The target is a CRM domain-containing protein from Bacillota, possibly a single domain of it: MLTGKQKSELRGIAQTRKPLFQMGKDAISENLIKTISDSLEAHELVKVSLLKTCAITANEAAVTISAATHSEVVQVIGRTFTLYRRSKKNKLGL

The starting binder is a nanobody (VHH) of 122 residues: EVQLVESGGGLVQPGGSLRLSCAASGFTFSGYLMSWVRQAPGKGLEWIGRILPLGNIKYNPSLKSLVTISRDNSKNTLYLQMNSLRAEDTATYYCAREPPEGTFSELDLDIWGQGTTVTVSS

Numbering runs sequentially along each chain, with no antibody scheme. The site on the target combines helical residues (K5, S8, E9, G12, I13, T16, H43), strand residue L45 and two loop stretches, R17 to K18 and K89 to L94. The nanobody meets it with three loops, CDR1, CDR2 and CDR3.

However plausible they look, all structures and binding effects here are computed, not measured. Each design is made from and compared with the reference, the best design so far.

## Design 1: E101->N

The substitution E101->N in CDR3 scores above the starting design. Glutamate only grazes target R17, whereas asparagine hydrogen-bonds to the backbone of target K18. The shorter, neutral amide may suit this loop better. N101 is carried forward.

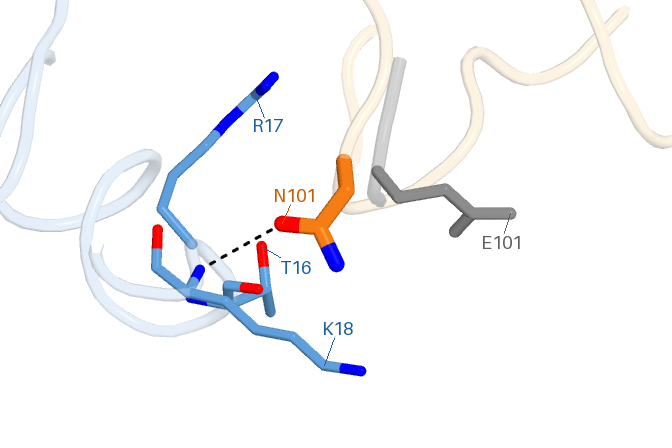
E101->N beside target T16, R17 and K18, with the old side chain gray, the new one orange and target residues blue. Throughout, dashed lines are the polar contacts of just the one model drawn; the discussion ignores those that don't recur across predictions.

## Design 2: L52->V

L52->V in CDR2 is predicted to be severely damaging. Leucine rests against target E9 and I13, and valine, one carbon shorter, may not reach them. The variant has no reliable modelled placement to confirm this.

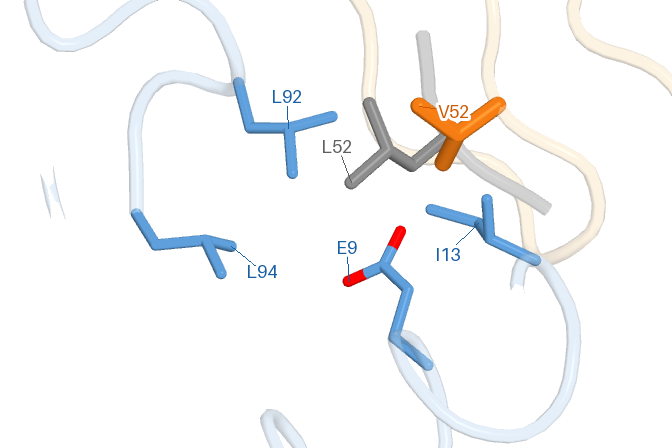
L52->V with target E9, I13, L92 and L94.

## Design 3: L52->Y

With L52->Y, the nanobody is expected to be a weaker binder. Its binding mode is uncertain, but a bulky ring may fit poorly where leucine meets target E9 and I13. L52 stays.

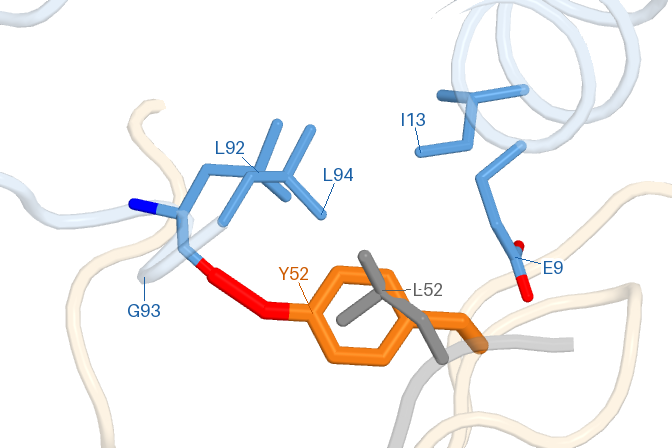
L52->Y near target E9, I13 and L92 to L94.

## Design 4: L54->A

L54->A in CDR2 scores below the reference. Leucine lies against target S8 and E9, and its backbone hydrogen-bonds to E9. No dependable structure emerges for the variant, though alanine probably gives up some of that packing.

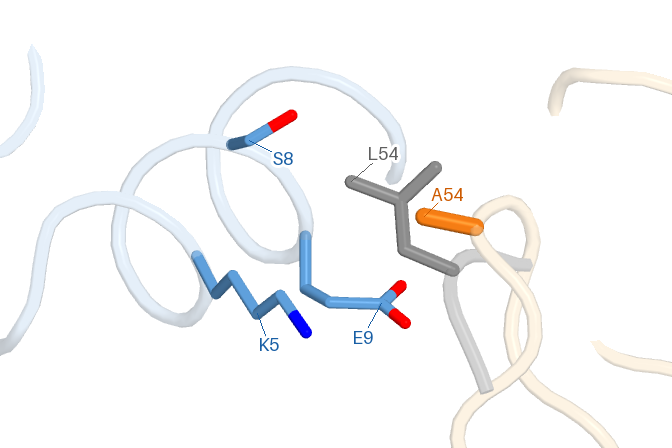
L54->A beside target K5, S8 and E9.

## Design 5: P100->M and N101->Y

Together, P100->M and N101->Y score far below the reference. The original CDR3 pair makes hydrogen bonds from the P100 backbone to target R17 and from N101 to the backbone of target K18. The variant cannot be placed reliably, and neither substitution can be blamed alone.

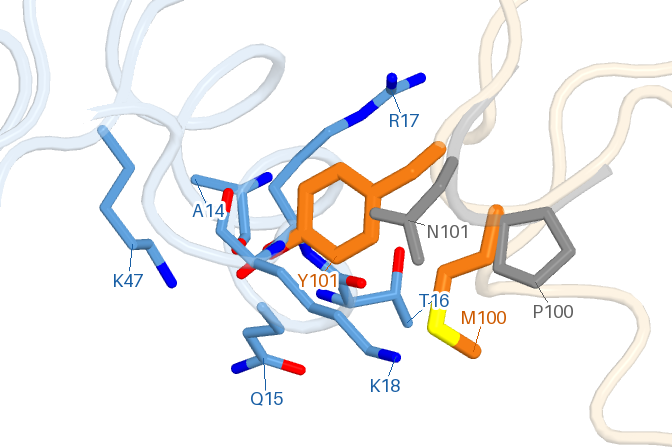
P100->M and N101->Y laid onto the earlier pose, near target T16, R17 and K18.

## Design 6: L33->P

L33->P in CDR1 is expected to give a much weaker binder. Leucine makes a hydrophobic contact with target I13. The new contacts are unresolved, but proline has less reach and no backbone NH, so it may disturb both packing and local structure.

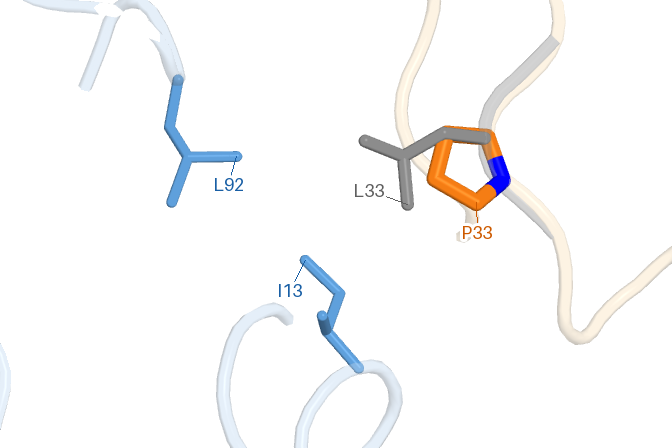
L33->P overlaid on the earlier pose, with target I13 and L92.

## Design 7: P53->L and N56->T

The CDR2 pair P53->L and N56->T is predicted to be highly advantageous. Where proline touches target I13, L53 sits against target G12 and makes a backbone hydrogen bond to target E9. T56 keeps the backbone bond that N56 makes to E9 and adds one through its hydroxyl.

Elsewhere in the binder, G55 gains a backbone bond to E9 and K58 gains contact with target L92, while L52 loses I13. Surrounding the E9 carboxylate with hydrogen-bond donors plausibly explains the gain, although the two substitutions are not separated. Both enter the reference.

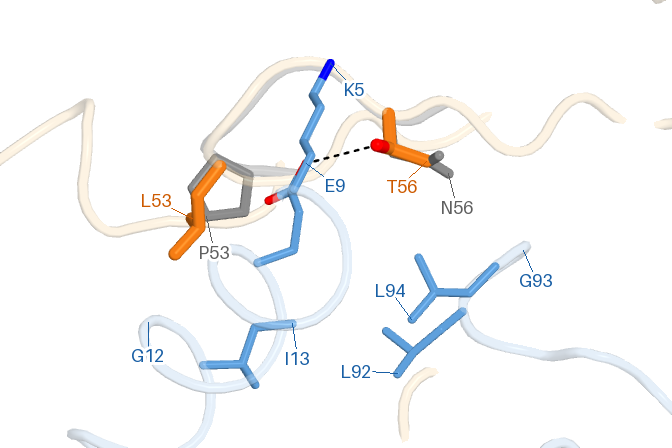
P53->L and N56->T with target residues including E9, G12 and I13.

## Design 8: F104->G

F104->G in CDR3 scores far below the new reference. The phenyl ring nestles among target I13, R17, K91 and L92, bridging the helix and both loops. Glycine has no side chain to fill that space, which may be why no convincing complex is predicted.

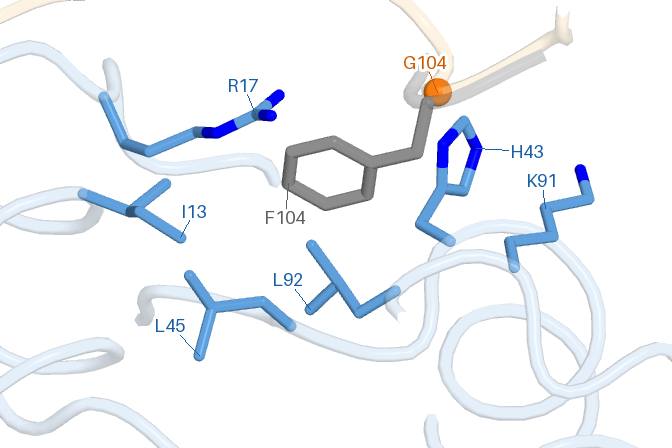
F104->G laid onto the earlier pose, among target I13, R17, L45, K91 and L92.

## Design 9: G55->V and S105->D

Combining G55->V in CDR2 with S105->D in CDR3 is predicted to be tolerated, scoring about level with the reference. V55 retains the backbone bond to target E9 and reaches target K5. D105 forms a salt bridge with target K91, which serine only brushes. Binder T56 and K58 gain packing against target L94 and N90 respectively, while K58 leaves L92.

Extra contacts need not bring a net gain, perhaps because pairing charges also means stripping water from them. Neither substitution is kept.

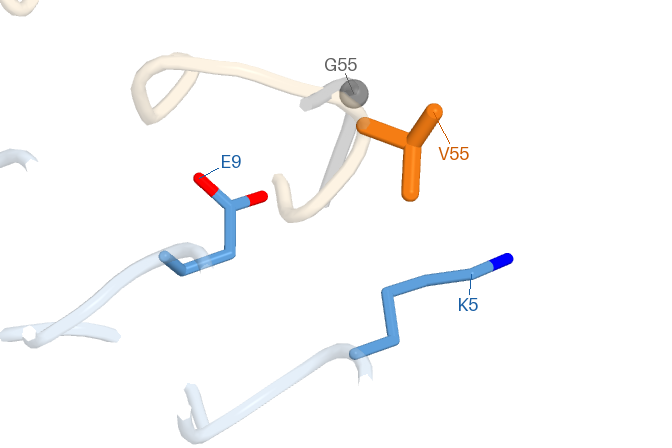
G55->V beside target K5 and E9.

## Design 10: L54->H and K58->Q

A weaker binder is expected from L54->H with K58->Q, both in CDR2. Histidine keeps the contacts with target E9 but loses S8. Glutamine hydrogen-bonds to the target backbone at K91 and L92, where lysine uses K89 and N90.

Binder G55 and T56 also lose their bonds to E9. That may outweigh new contacts, such as binder Y32 against target T16, but either substitution could be responsible.

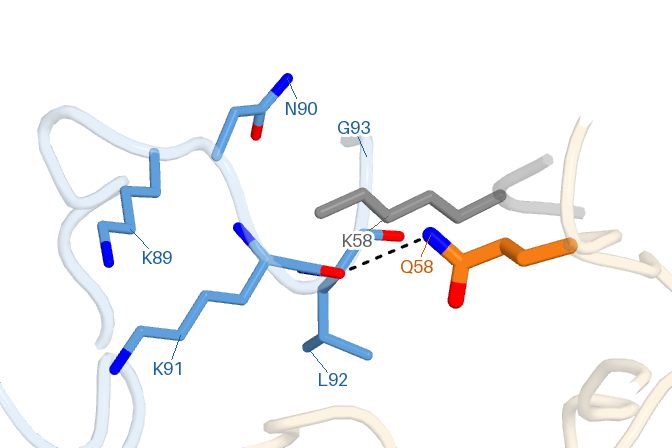
K58->Q alongside target K89 to G93.

## Design 11: L33->W

L33->W is predicted to be very damaging. Leucine contacts target I13, but tryptophan lies against target K5 and E9, hydrogen-bonding to the latter, and the nanobody docks differently. The large indole probably does not fit the original arrangement.

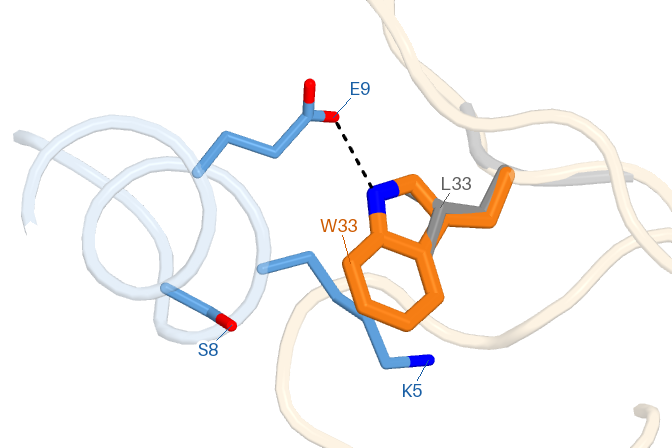
L33->W with target K5, S8 and E9, the old binder laid onto the new pose.

## Design 12: F104->D

With F104->D, the design scores far below the reference and has no trustworthy placement. A small, charged side chain seems a poor replacement for a ring that covers target I13 and L92, even with positively charged R17 and K91 alongside.

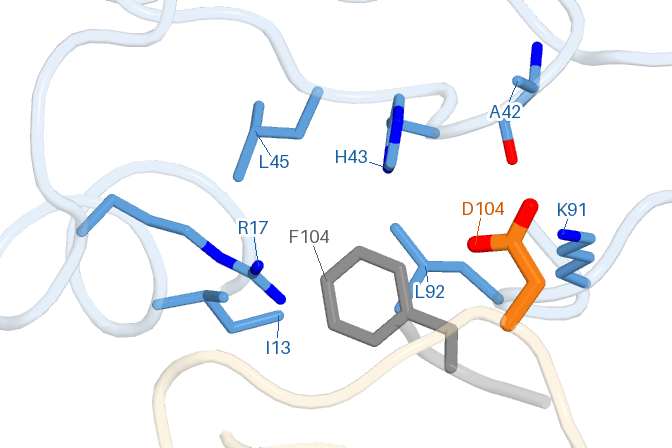
F104->D overlaid on the earlier pose, among target I13, R17, K91 and L92.

## Design 13: P100->L

P100->L in CDR3 is predicted to be advantageous. In the current reference, proline makes a backbone hydrogen bond to target T16, and leucine instead packs against that residue. Better nonpolar contact or a less constrained backbone could explain the result. L100 joins the reference.

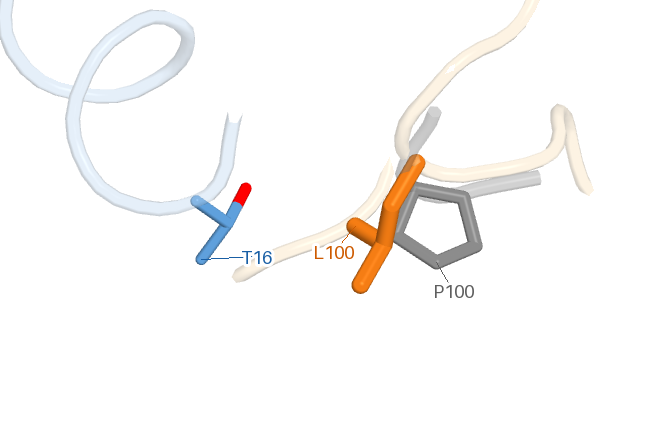
P100->L beside target T16.

## Design 14: N101->Y

On its own, N101->Y scores about the same as the reference. Tyrosine moves the hydrogen bond from the backbone of target K18 to that of T16, and lies along R17 as well as K18. This suggests that M100, or the combination, is the difficulty in design 5, although the background has since changed. N101 stays.

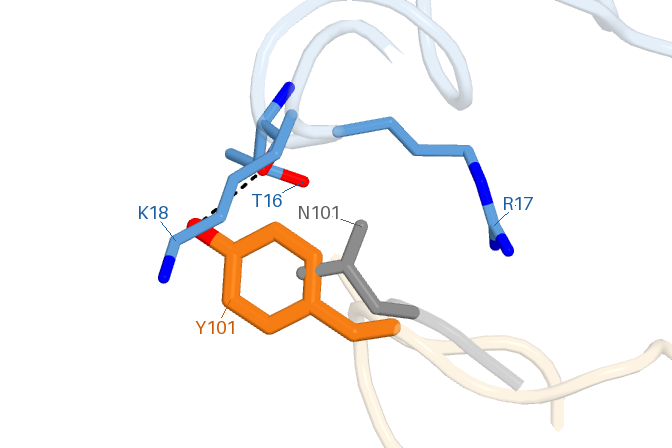
N101->Y with target T16, R17 and K18.

## Design 15: I57->T

I57->T in CDR2 is expected to make a stronger binder. Both side chains only skim target G93, so direct contacts do not explain the gain. In CDR3, N101 picks up contact with target R17, possibly an indirect effect. T57 is carried forward.

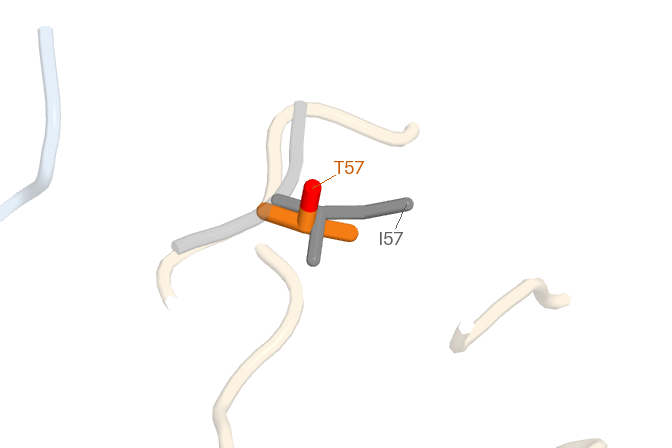
I57->T, with no target residue close enough to draw.

## Design 16: L52->P

L52->P scores far below the reference. Leucine now rests on target E9, while the proline variant yields no reliable complex. Proline may remove that packing and distort the start of the loop that holds E9.

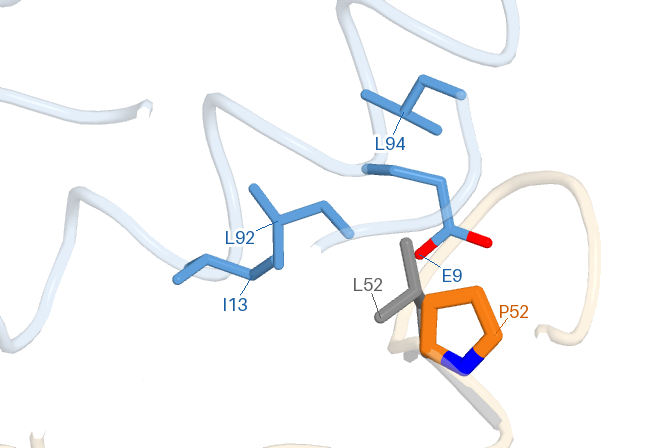
L52->P laid onto the earlier pose, with target E9, I13, L92 and L94.

## Design 17: L54->A and N101->E

Pairing L54->A with N101->E is predicted to be damaging. Alanine still engages target E9, but loses the packing against S8 and a backbone bond to K5. Glutamate keeps the contacts with target K18 but loses R17. Both residues fare worse in the single comparisons of designs 4 and 1, so both may contribute.

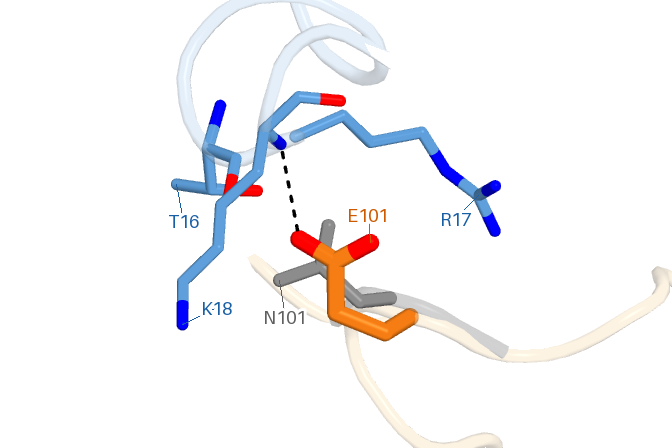
N101->E near target T16, R17 and K18.

## Design 18: F104->G and S105->G

A much weaker binder is expected when F104->G accompanies S105->G. The ring's packing against target I13, R17, L45, K91 and L92 shrinks to a glancing touch on K91, and serine's hydrogen bond to K91 disappears. Binder N101 and G102 also lose their hold on R17. Given design 8, removing the ring may be enough to explain the drop.

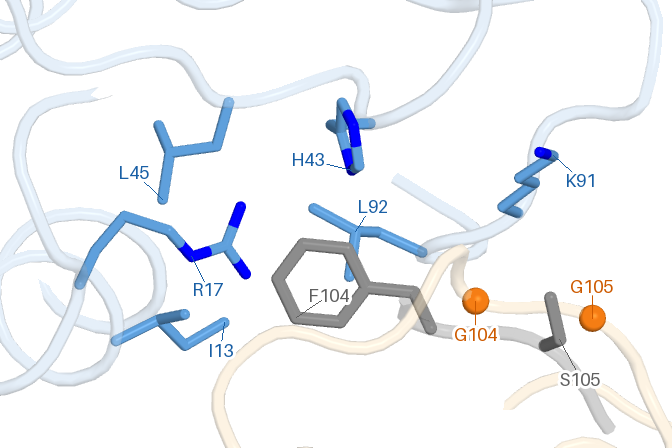
F104->G and S105->G among target I13, R17, L45, K91 and L92.

## Design 19: G102->A

G102->A in CDR3 scores below the reference. The backbone bond to target R17 survives, but binder N101 loses packing against R17 and K18, and binder F104 loses target L45. The added methyl may shift a loop shape that depends on glycine. G102 stays.

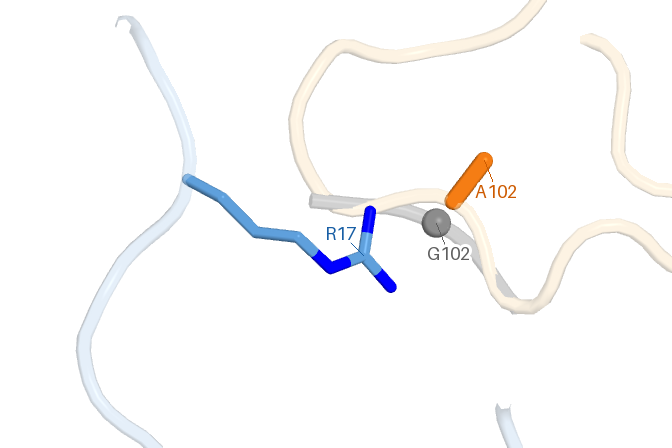
G102->A beside target R17.

## The final design and what the target favors

Design 15 is the best overall. It carries P53->L, N56->T, I57->T, P100->L and E101->N, scores far above the start and has a confidently predicted interface.

Its sequence is: EVQLVESGGGLVQPGGSLRLSCAASGFTFSGYLMSWVRQAPGKGLEWIGRILLLGTTKYNPSLKSLVTISRDNSKNTLYLQMNSLRAEDTATYYCAREPLNGTFSELDLDIWGQGTTVTVSS

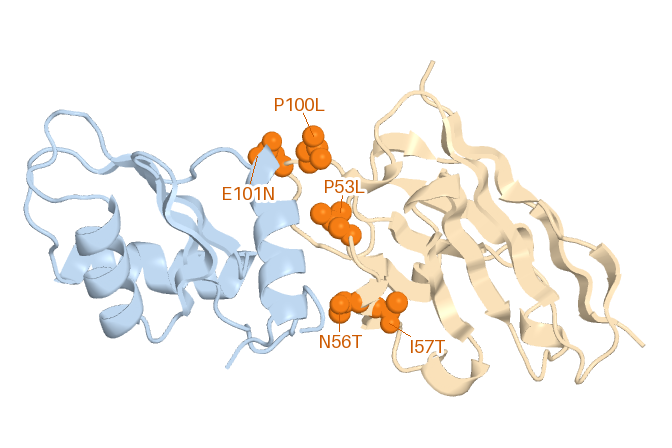
The final complex, with the target pale blue, the binder pale orange and side chains that differ from the start as orange spheres.

The predictions favor two anchors. One is polar: binder residues 53 to 56 surround target E9 with backbone hydrogen bonds, joined by the T56 hydroxyl, with L53 and T56 favored as a pair. The other is hydrophobic: the ring of binder F104 fills the space among target I13, R17, L45, K91 and L92.

Around these anchors, the predictions favor leucine at binder positions 33, 52, 54 and 100 to cover the target helix. They also prefer threonine at 57, glycine at 102, and neutral asparagine or tyrosine at 101. Binder R50 and K58 hydrogen-bond to the target backbone from K89 to K91, though neither is tested alone.

The changes predicted to cost most are removing the ring at 104, placing proline at 33 or 52, enlarging 33 to tryptophan and shortening 52 to valine.